The target was a phage transcriptional regulator from Bacillaceae.

Target sequence: MEYKCRLRVILAEKEIKHGDFAKQINTSAAAFSSIVNNHTLPSFETTYKISEVLEMDIKEIWVRIRNDL

Starting nanobody, numbered sequentially along the chain: QVQLVESGGGLVQAGGSLRLSCAASGFIFMLYTMAWFRRAPGKEREFVAAITGRRERTYYADSVKGRFTISRDHAKNTVSLQMNSLRPEDTAVYYCAARQNGSGRVDTQENYEYWGQGTRVTVSA

Predicted structure:
């Protein structure tokens, strides 16, 4: 199972800059860029924080992709 | 630099109405839960109302339910408190407060990171 991160779309829709958001959640710009570009999944703690501040369920932010399609 | 600036306080007779406003700057407004607390003379600060950032869920102290309405304007970065059917016991200094959205209790003042200077509301008999 893989996951597709929707943060780029979500932040764009809300007109929130990636740098400002990363700072808000205490995540480095490099780490946040890796998350947004689907290179890495965040830690559980970072995932929970992003879900809390955006008031969005984790499944609204990371969409599961089935490999057997 | 974070600023919360309240306005709209004043003197009003019992049964009257007032609308408080709080202008917020220095943080991403939709990522913060906004609240009003109040402090009556000789009393501890108490929770009045809160509204979450994106979802705009509202919470009210029992003493103000049905009389007060909290709202926010994301375009103007303001939160407002419409106070109707005012009573002398509503007399207090009203404070605007902000905390990041989260699962913690909205009525706990220690969870609020930023505070305004307050606006005075006096309700005469």
């Amino acid at each position: 199972m893989e996951y597709k991160c929707r943060l780029r779309v979500i932040l764009a829709e809300k007109e929130i800059k990636h740098g400002d958001f990363a700072k808000q959640i205490n995540t480095s710009a490099a780490a946040f860029s890796s998350i947004v570009n689907n290179h890495t999944l965040p830690s559980f703690e970072t995932t929970y924080k992003i879900s809390e501040v955006l008031e969005m369920d984790i499944k609204e932010i990371w969409v599961r992709i089935r490999n057997d399609l | 630099q974070v600023q919360l600036v309240e306005s709209g306080g004043g003197l009003v007779q019992a049964g009257g109405s007032l609308r408080l406003s709080c202008a917020a700057s220095g943080f991403i407004f939709m990522l913060y839960t906004m609240a009003w607390f109040r402090r009556a003379p000789g009393k501890e600060r108490e929770f009045v109302a809160a509204i979450t950032g994106r979802r705009e869920r509202t919470y009210y102290a029992d003493s103000v339910k049905g009389r007060f309405t909290i709202s926010r304007d994301h375009a103007k970065n303001t939160v407002s408190l419409q106070m109707n059917s005012l009573r002398p016991e509503d007399t207090a200094v009203y404070y605007c407060a902000a905390r990041q959205n989260g699962s913690g209790r909205v009525d706990t003042q220690e969870n609020y990171e930023y505070w305004g200077q307050g606006t005075r509301v006096t309700v005469s008999a």

All structures and effects on binding described here came from computational prediction, not from experiment.

## Step 1: M30I + T52S

The pair M30I + T52S was favored by the calculation over the starting design and became the current lead. In the binder's CDR1, M30 had rested against target K14 and I16, whereas I30 only grazed target I16 and E55. Its neighbor L31 picked up packing against target I16. In CDR2, S52 kept the hydrogen bond that threonine had made to target E55, with one less methyl group to accommodate. The mutations came together, so neither could be credited alone.

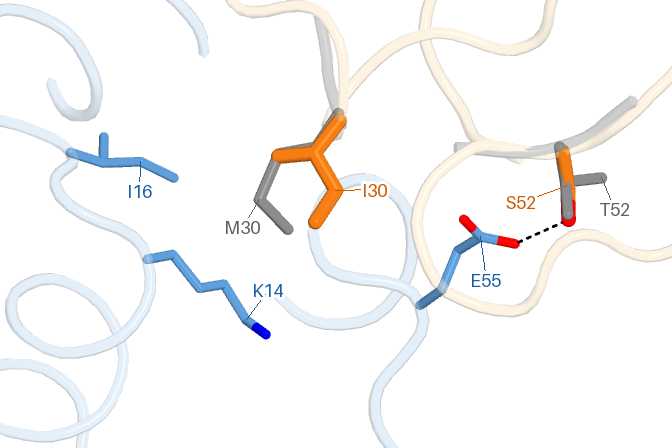
M30I + T52S, with old side chains in gray, new ones in orange, and target K14, I16 and E55 in blue. Here and below, any dashes link polar atoms that lie close in one sampled model; the description keeps to bonds found in a majority of the models.

## Step 2: G53E

The calculation disfavored G53E relative to the current lead. This CDR2 position kept its backbone hydrogen bond to target E55, but binder R54, R55 and N101 lost hydrogen bonds to target L54 or E55. Some added packing in CDR1 did not compensate. A new carboxylate beside the acidic target E55 probably unsettled the surrounding network.

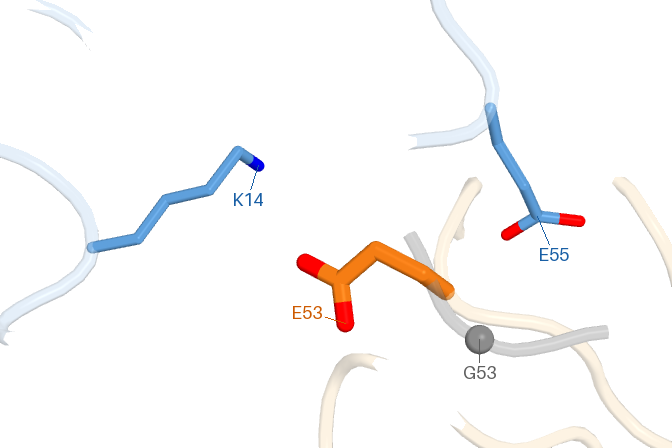
G53E shown with target K14 and E55.

## Step 3: R54V

R54V, also in CDR2, was favored and was carried forward. The arginine had hydrogen-bonded to the backbone of target L54 and E55, but it also placed a positive charge near target K14. Valine gave up those side-chain bonds, packed against target L54 and E55, and retained the backbone hydrogen bond to E55. Binder I30 also gained contact with target K14. Relief of charge repulsion, together with a compact fit, was a plausible explanation.

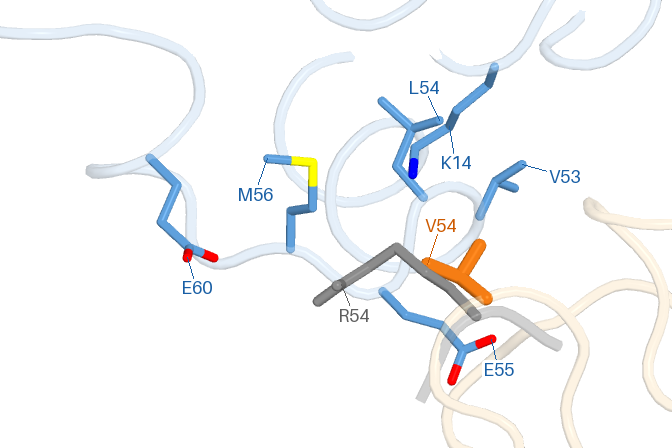
R54V among target K14, V53, L54, E55, M56 and E60.

## Step 4: V54L

V54L was strongly disfavored by the calculation, and valine stayed. The leucine kept the backbone bond to target E55 but packed against target K14 in place of target L54. Farther away, binder Y32 and Q100 lost their hydrogen bonds to target Q24. The longer side chain may have shifted the nanobody enough to loosen another part of the interface.

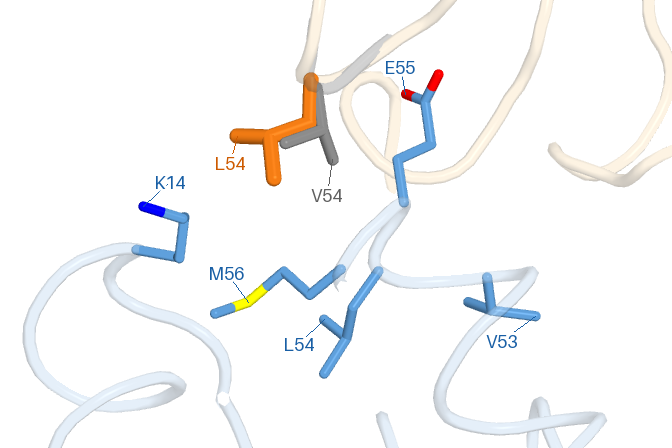
V54L in the binder, beside target K14, L54 and E55.

## Step 5: S52T + N101I

Together, S52T + N101I were heavily disfavored. In the current lead, S52 and the CDR3 residue N101 both hydrogen-bonded to target E55, and N101 also bonded to the backbone of target V53. The variant could not be placed reliably on the target. Isoleucine's lack of a polar group made it the likelier cause, since the starting design had accommodated T52, but this step did not separate the two.

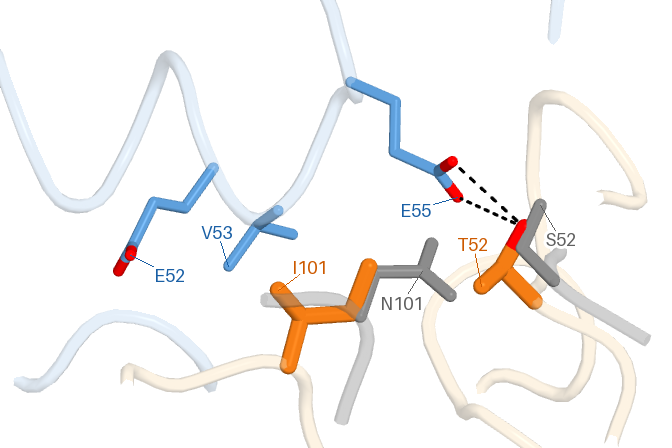
S52T + N101I near target E52, V53 and E55.

## Step 6: L31Y + R55Y

The calculation disfavored L31Y + R55Y by a wide margin. Binder L31 had nestled among target I16, F21, Q24 and V53, while binder R55 lay against target E55 and hydrogen-bonded to its backbone. No trustworthy arrangement of the complex emerged for the variant. Tyrosine may have been too large for the site around position 31, although losing the arginine could also have mattered.

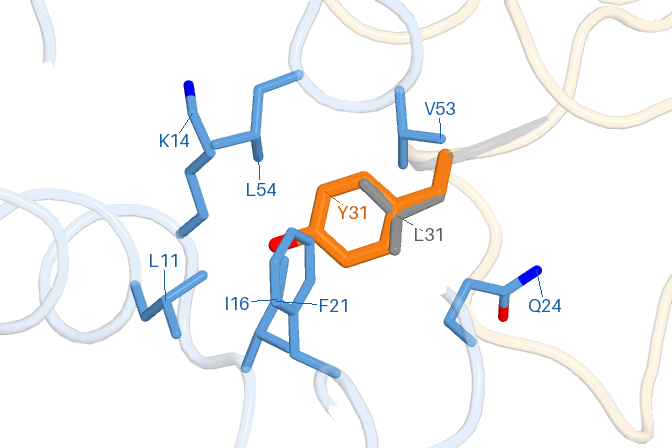
L31Y, with the variant overlaid on the earlier design's pose, amid target I16, F21, Q24 and V53.

## Step 7: Q100E

Q100E in CDR3 was favored by the calculation and joined the current lead. The glutamine had hydrogen-bonded to target K49 and to the backbone of target Q24. Glutamate formed a salt bridge with K49 and still made a hydrogen bond to Q24, while binder I30 gained packing on target I16. The benefit probably came from pairing the lysine with an opposite charge at almost no change in side-chain size.

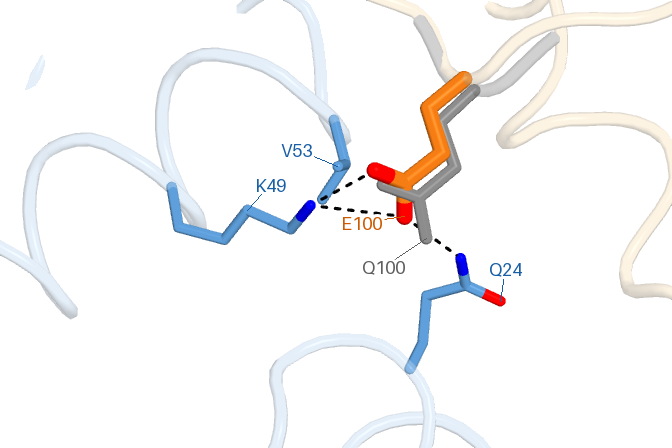
Q100E with target Q24, K49 and V53.

## Step 8: I28W

I28W in CDR1 came out strongly disfavored. Tryptophan lay against target I16 and D20, just as isoleucine had, so the local contacts did not explain the result. Elsewhere, binder G53 and N101 lost hydrogen bonds to target E55, which suggested that fitting the large ring had disturbed the other loops.

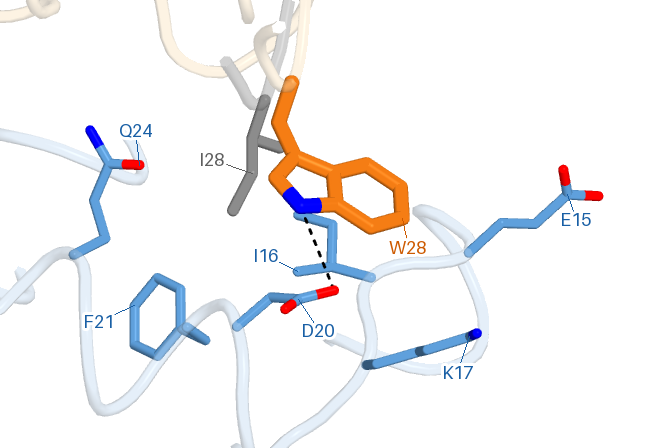
I28W alongside target I16, K17, D20 and F21.

## Step 9: I30S + E100Q

With I30S + E100Q, the design was sharply disfavored by the calculation. Binder I30 had packed against target K14 and I16, but the small, polar serine only brushed I16. Restoring glutamine at position 100 traded the salt bridge with target K49 for a hydrogen bond, and binder Y32 lost its bond to target Q24. Step 7 implied that the reversion cost something, while the serine's share remained uncertain.

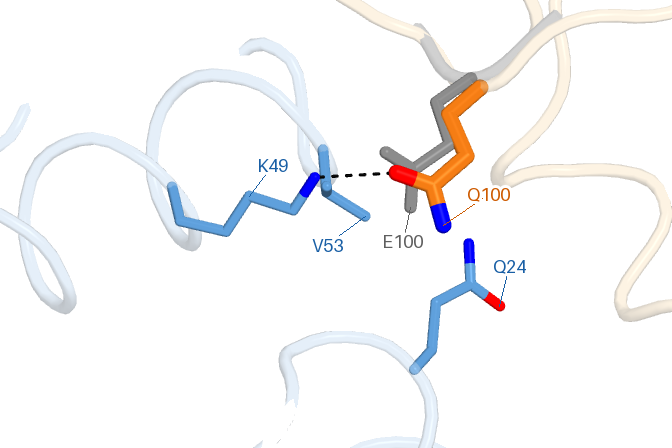
The E100Q mutation next to target Q24, K49 and V53.

## Step 10: S52H

The calculation strongly disfavored S52H. Histidine preserved the hydrogen bond to target E55 and added packing there, but CDR1 fared worse. Binder I28 lost contact with target I16, L31 with target F21, and Y32 its hydrogen bond to target Q24, although L31 gained a backbone bond to Q24. The ring seemed to need more room than the existing pose allowed.

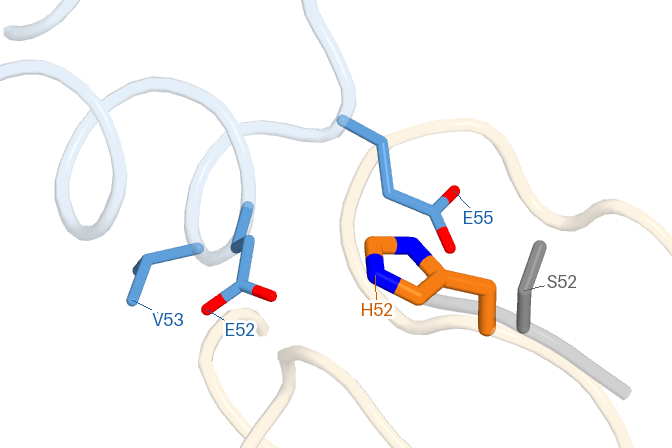
S52H with target E52, V53 and E55.

## Step 11: L31A

L31A was disfavored by a large margin. Leucine had reached target I16, F21, Q24 and V53, whereas alanine made only faint contact with Q24 and V53. The hydrogen bond from binder Y32 to target Q24 also disappeared. A lone methyl group apparently left this mostly hydrophobic site underfilled.

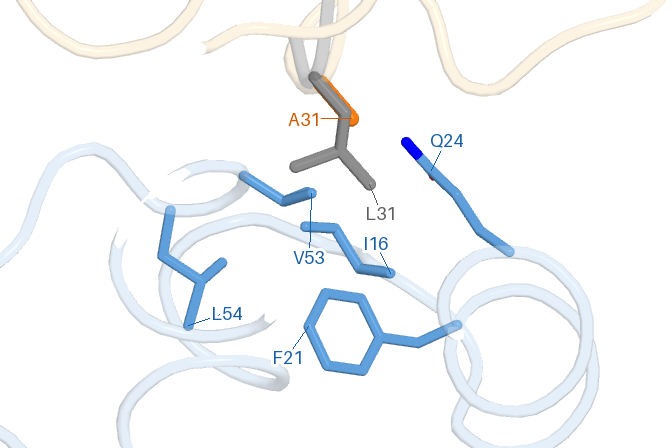
L31A facing target I16, F21, Q24, V53 and L54.

## Step 12: G102R

The calculation was essentially indifferent to G102R, so the current lead kept glycine. This CDR3 position went from scarcely meeting target E52 to packing against it, but no salt bridge appeared despite the opposite charges. Binder N101 meanwhile lost its hydrogen bond to target E55. The gain and the loss may have offset each other.

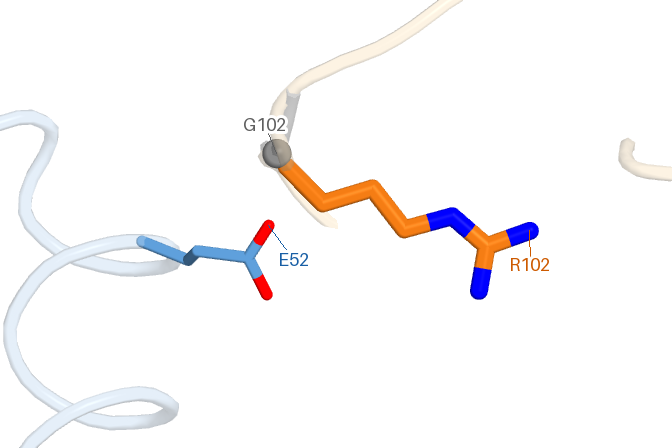
G102R beside target E52.

## Step 13: G53L

G53L was heavily disfavored by the calculation. Glycine had made a backbone hydrogen bond to target E55, but leucine held no consistent contact with the target. Binder V54 and N101 also lost hydrogen bonds to E55, and binder S103 lost its backbone bond to target E52. As in step 2, a side chain here appeared to interfere with the close approach of CDR2.

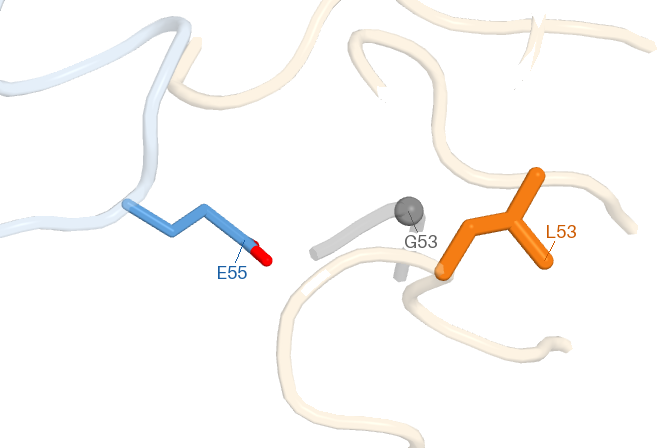
G53L near target E55.

## Step 14: S52K

Against the current lead, S52K was strongly disfavored. Serine's hydrogen bond to target E55 gave way to a marginal contact, and binder R55 stopped packing against that same glutamate. Lysine offered a complementary charge, but it was probably too long to place its amine where the short hydroxyl had served.

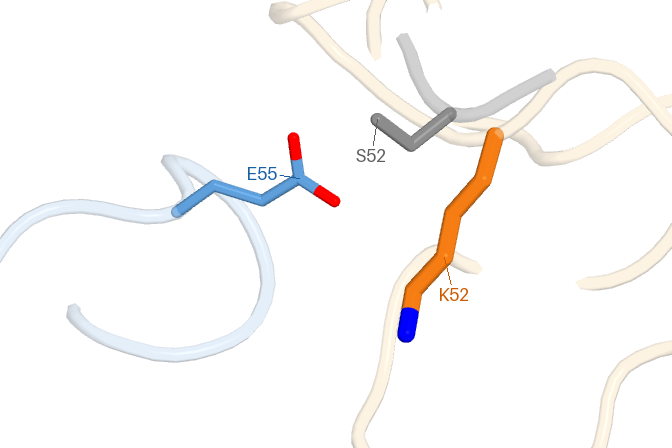
S52K shown with target E55.

## Step 15: Y32G

The calculation sharply disfavored Y32G. This CDR1 tyrosine had both packed against target Q24 and hydrogen-bonded to it, and without it the prediction settled on no dependable binding pose. Glycine removed the ring and the hydroxyl at once, and may also have made the loop more flexible.

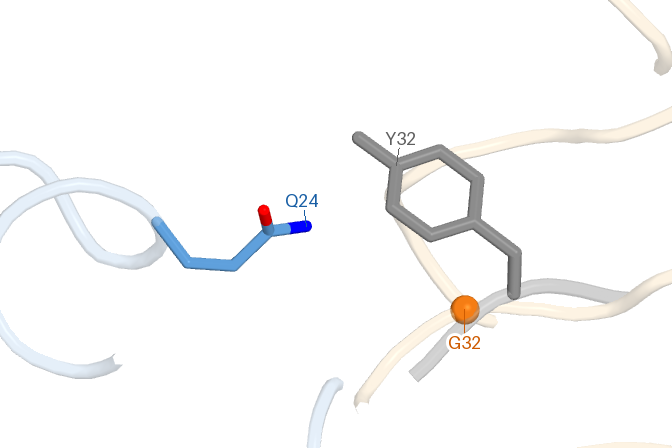
Y32G next to target Q24.

## Step 16: N101T

N101T was disfavored by the calculation. Asparagine had hydrogen-bonded to target E55 and the backbone of target V53 while packing against both residues. Threonine retained only the packing on E55. Polarity alone seemed insufficient, and a need for the amide's reach and geometry would also fit the result with isoleucine in step 5.

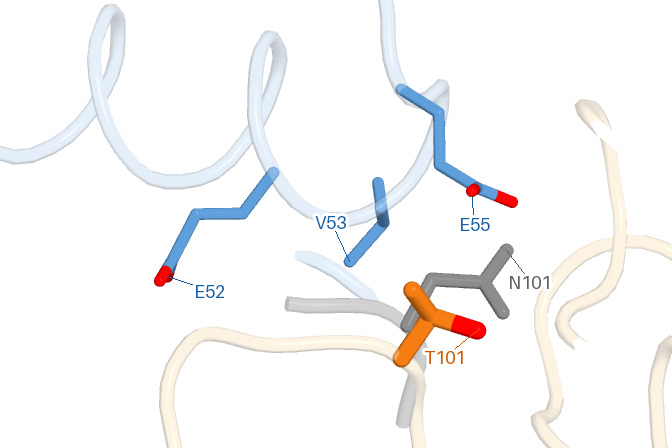
N101T alongside target E52, V53 and E55.

## Step 17: G53F

G53F proved strongly disfavored. Phenylalanine lost glycine's backbone bond to target E55 and found no stable contact of its own. New hydrogen bonds appeared at binder L31, R57 and G102, but I28, I30 and Y32 lost interactions with target I16, K14 and Q24, respectively. The pattern suggested a shifted pose, again consistent with little room at binder position 53.

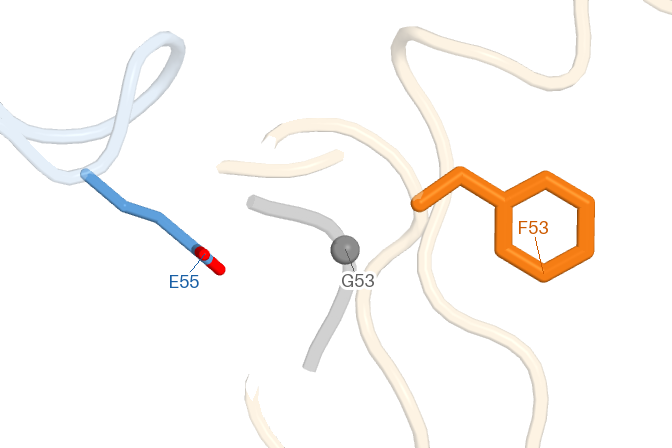
G53F beside target E55.

## The final design and the target's preferences

The best design was the lead from step 7, carrying M30I + T52S + R54V + Q100E. The calculation favored it greatly over the start and predicted its interface with confidence.

Final sequence: QVQLVESGGGLVQAGGSLRLSCAASGFIFILYTMAWFRRAPGKEREFVAAISGVRERTYYADSVKGRFTISRDHAKNTVSLQMNSLRPEDTAVYYCAARENGSGRVDTQENYEYWGQGTRVTVSA

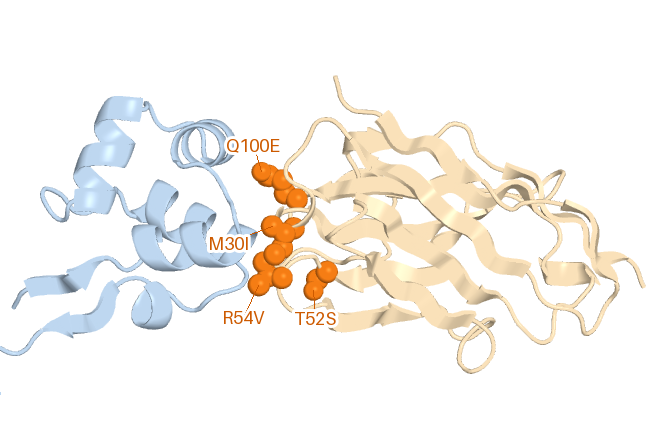
The whole final complex, with the target in pale blue, the binder in pale orange, and side chains that differ from the start as orange spheres.

The predictions favored a binder that surrounded target E55 with hydrogen bonds from closely fitting loops. That meant a small hydroxyl side chain at binder position 52, glycine at 53, a compact, uncharged valine at 54 and asparagine at 101. In the final model, binder R55 also held target E55 and formed a salt bridge with target E60, while binder S103 bonded to target E52, though neither position was tested alone.

On the target's hydrophobic patch around I16, F21 and V53, the preferred design used medium aliphatic side chains from CDR1: I28, I30 and especially L31. Nearby, the predictions favored tyrosine at binder position 32 against target Q24, and glutamate at 100 opposite target K49.

The changes to avoid, by these predictions, were added bulk at binder positions 28, 52 and 53, a longer or positively charged residue at 54, truncation of L31 or Y32, and loss of the N101 amide. Larger residues often kept a local contact while costing hydrogen bonds elsewhere, so better predicted binding appeared to depend on engaging target Q24 and E55 together.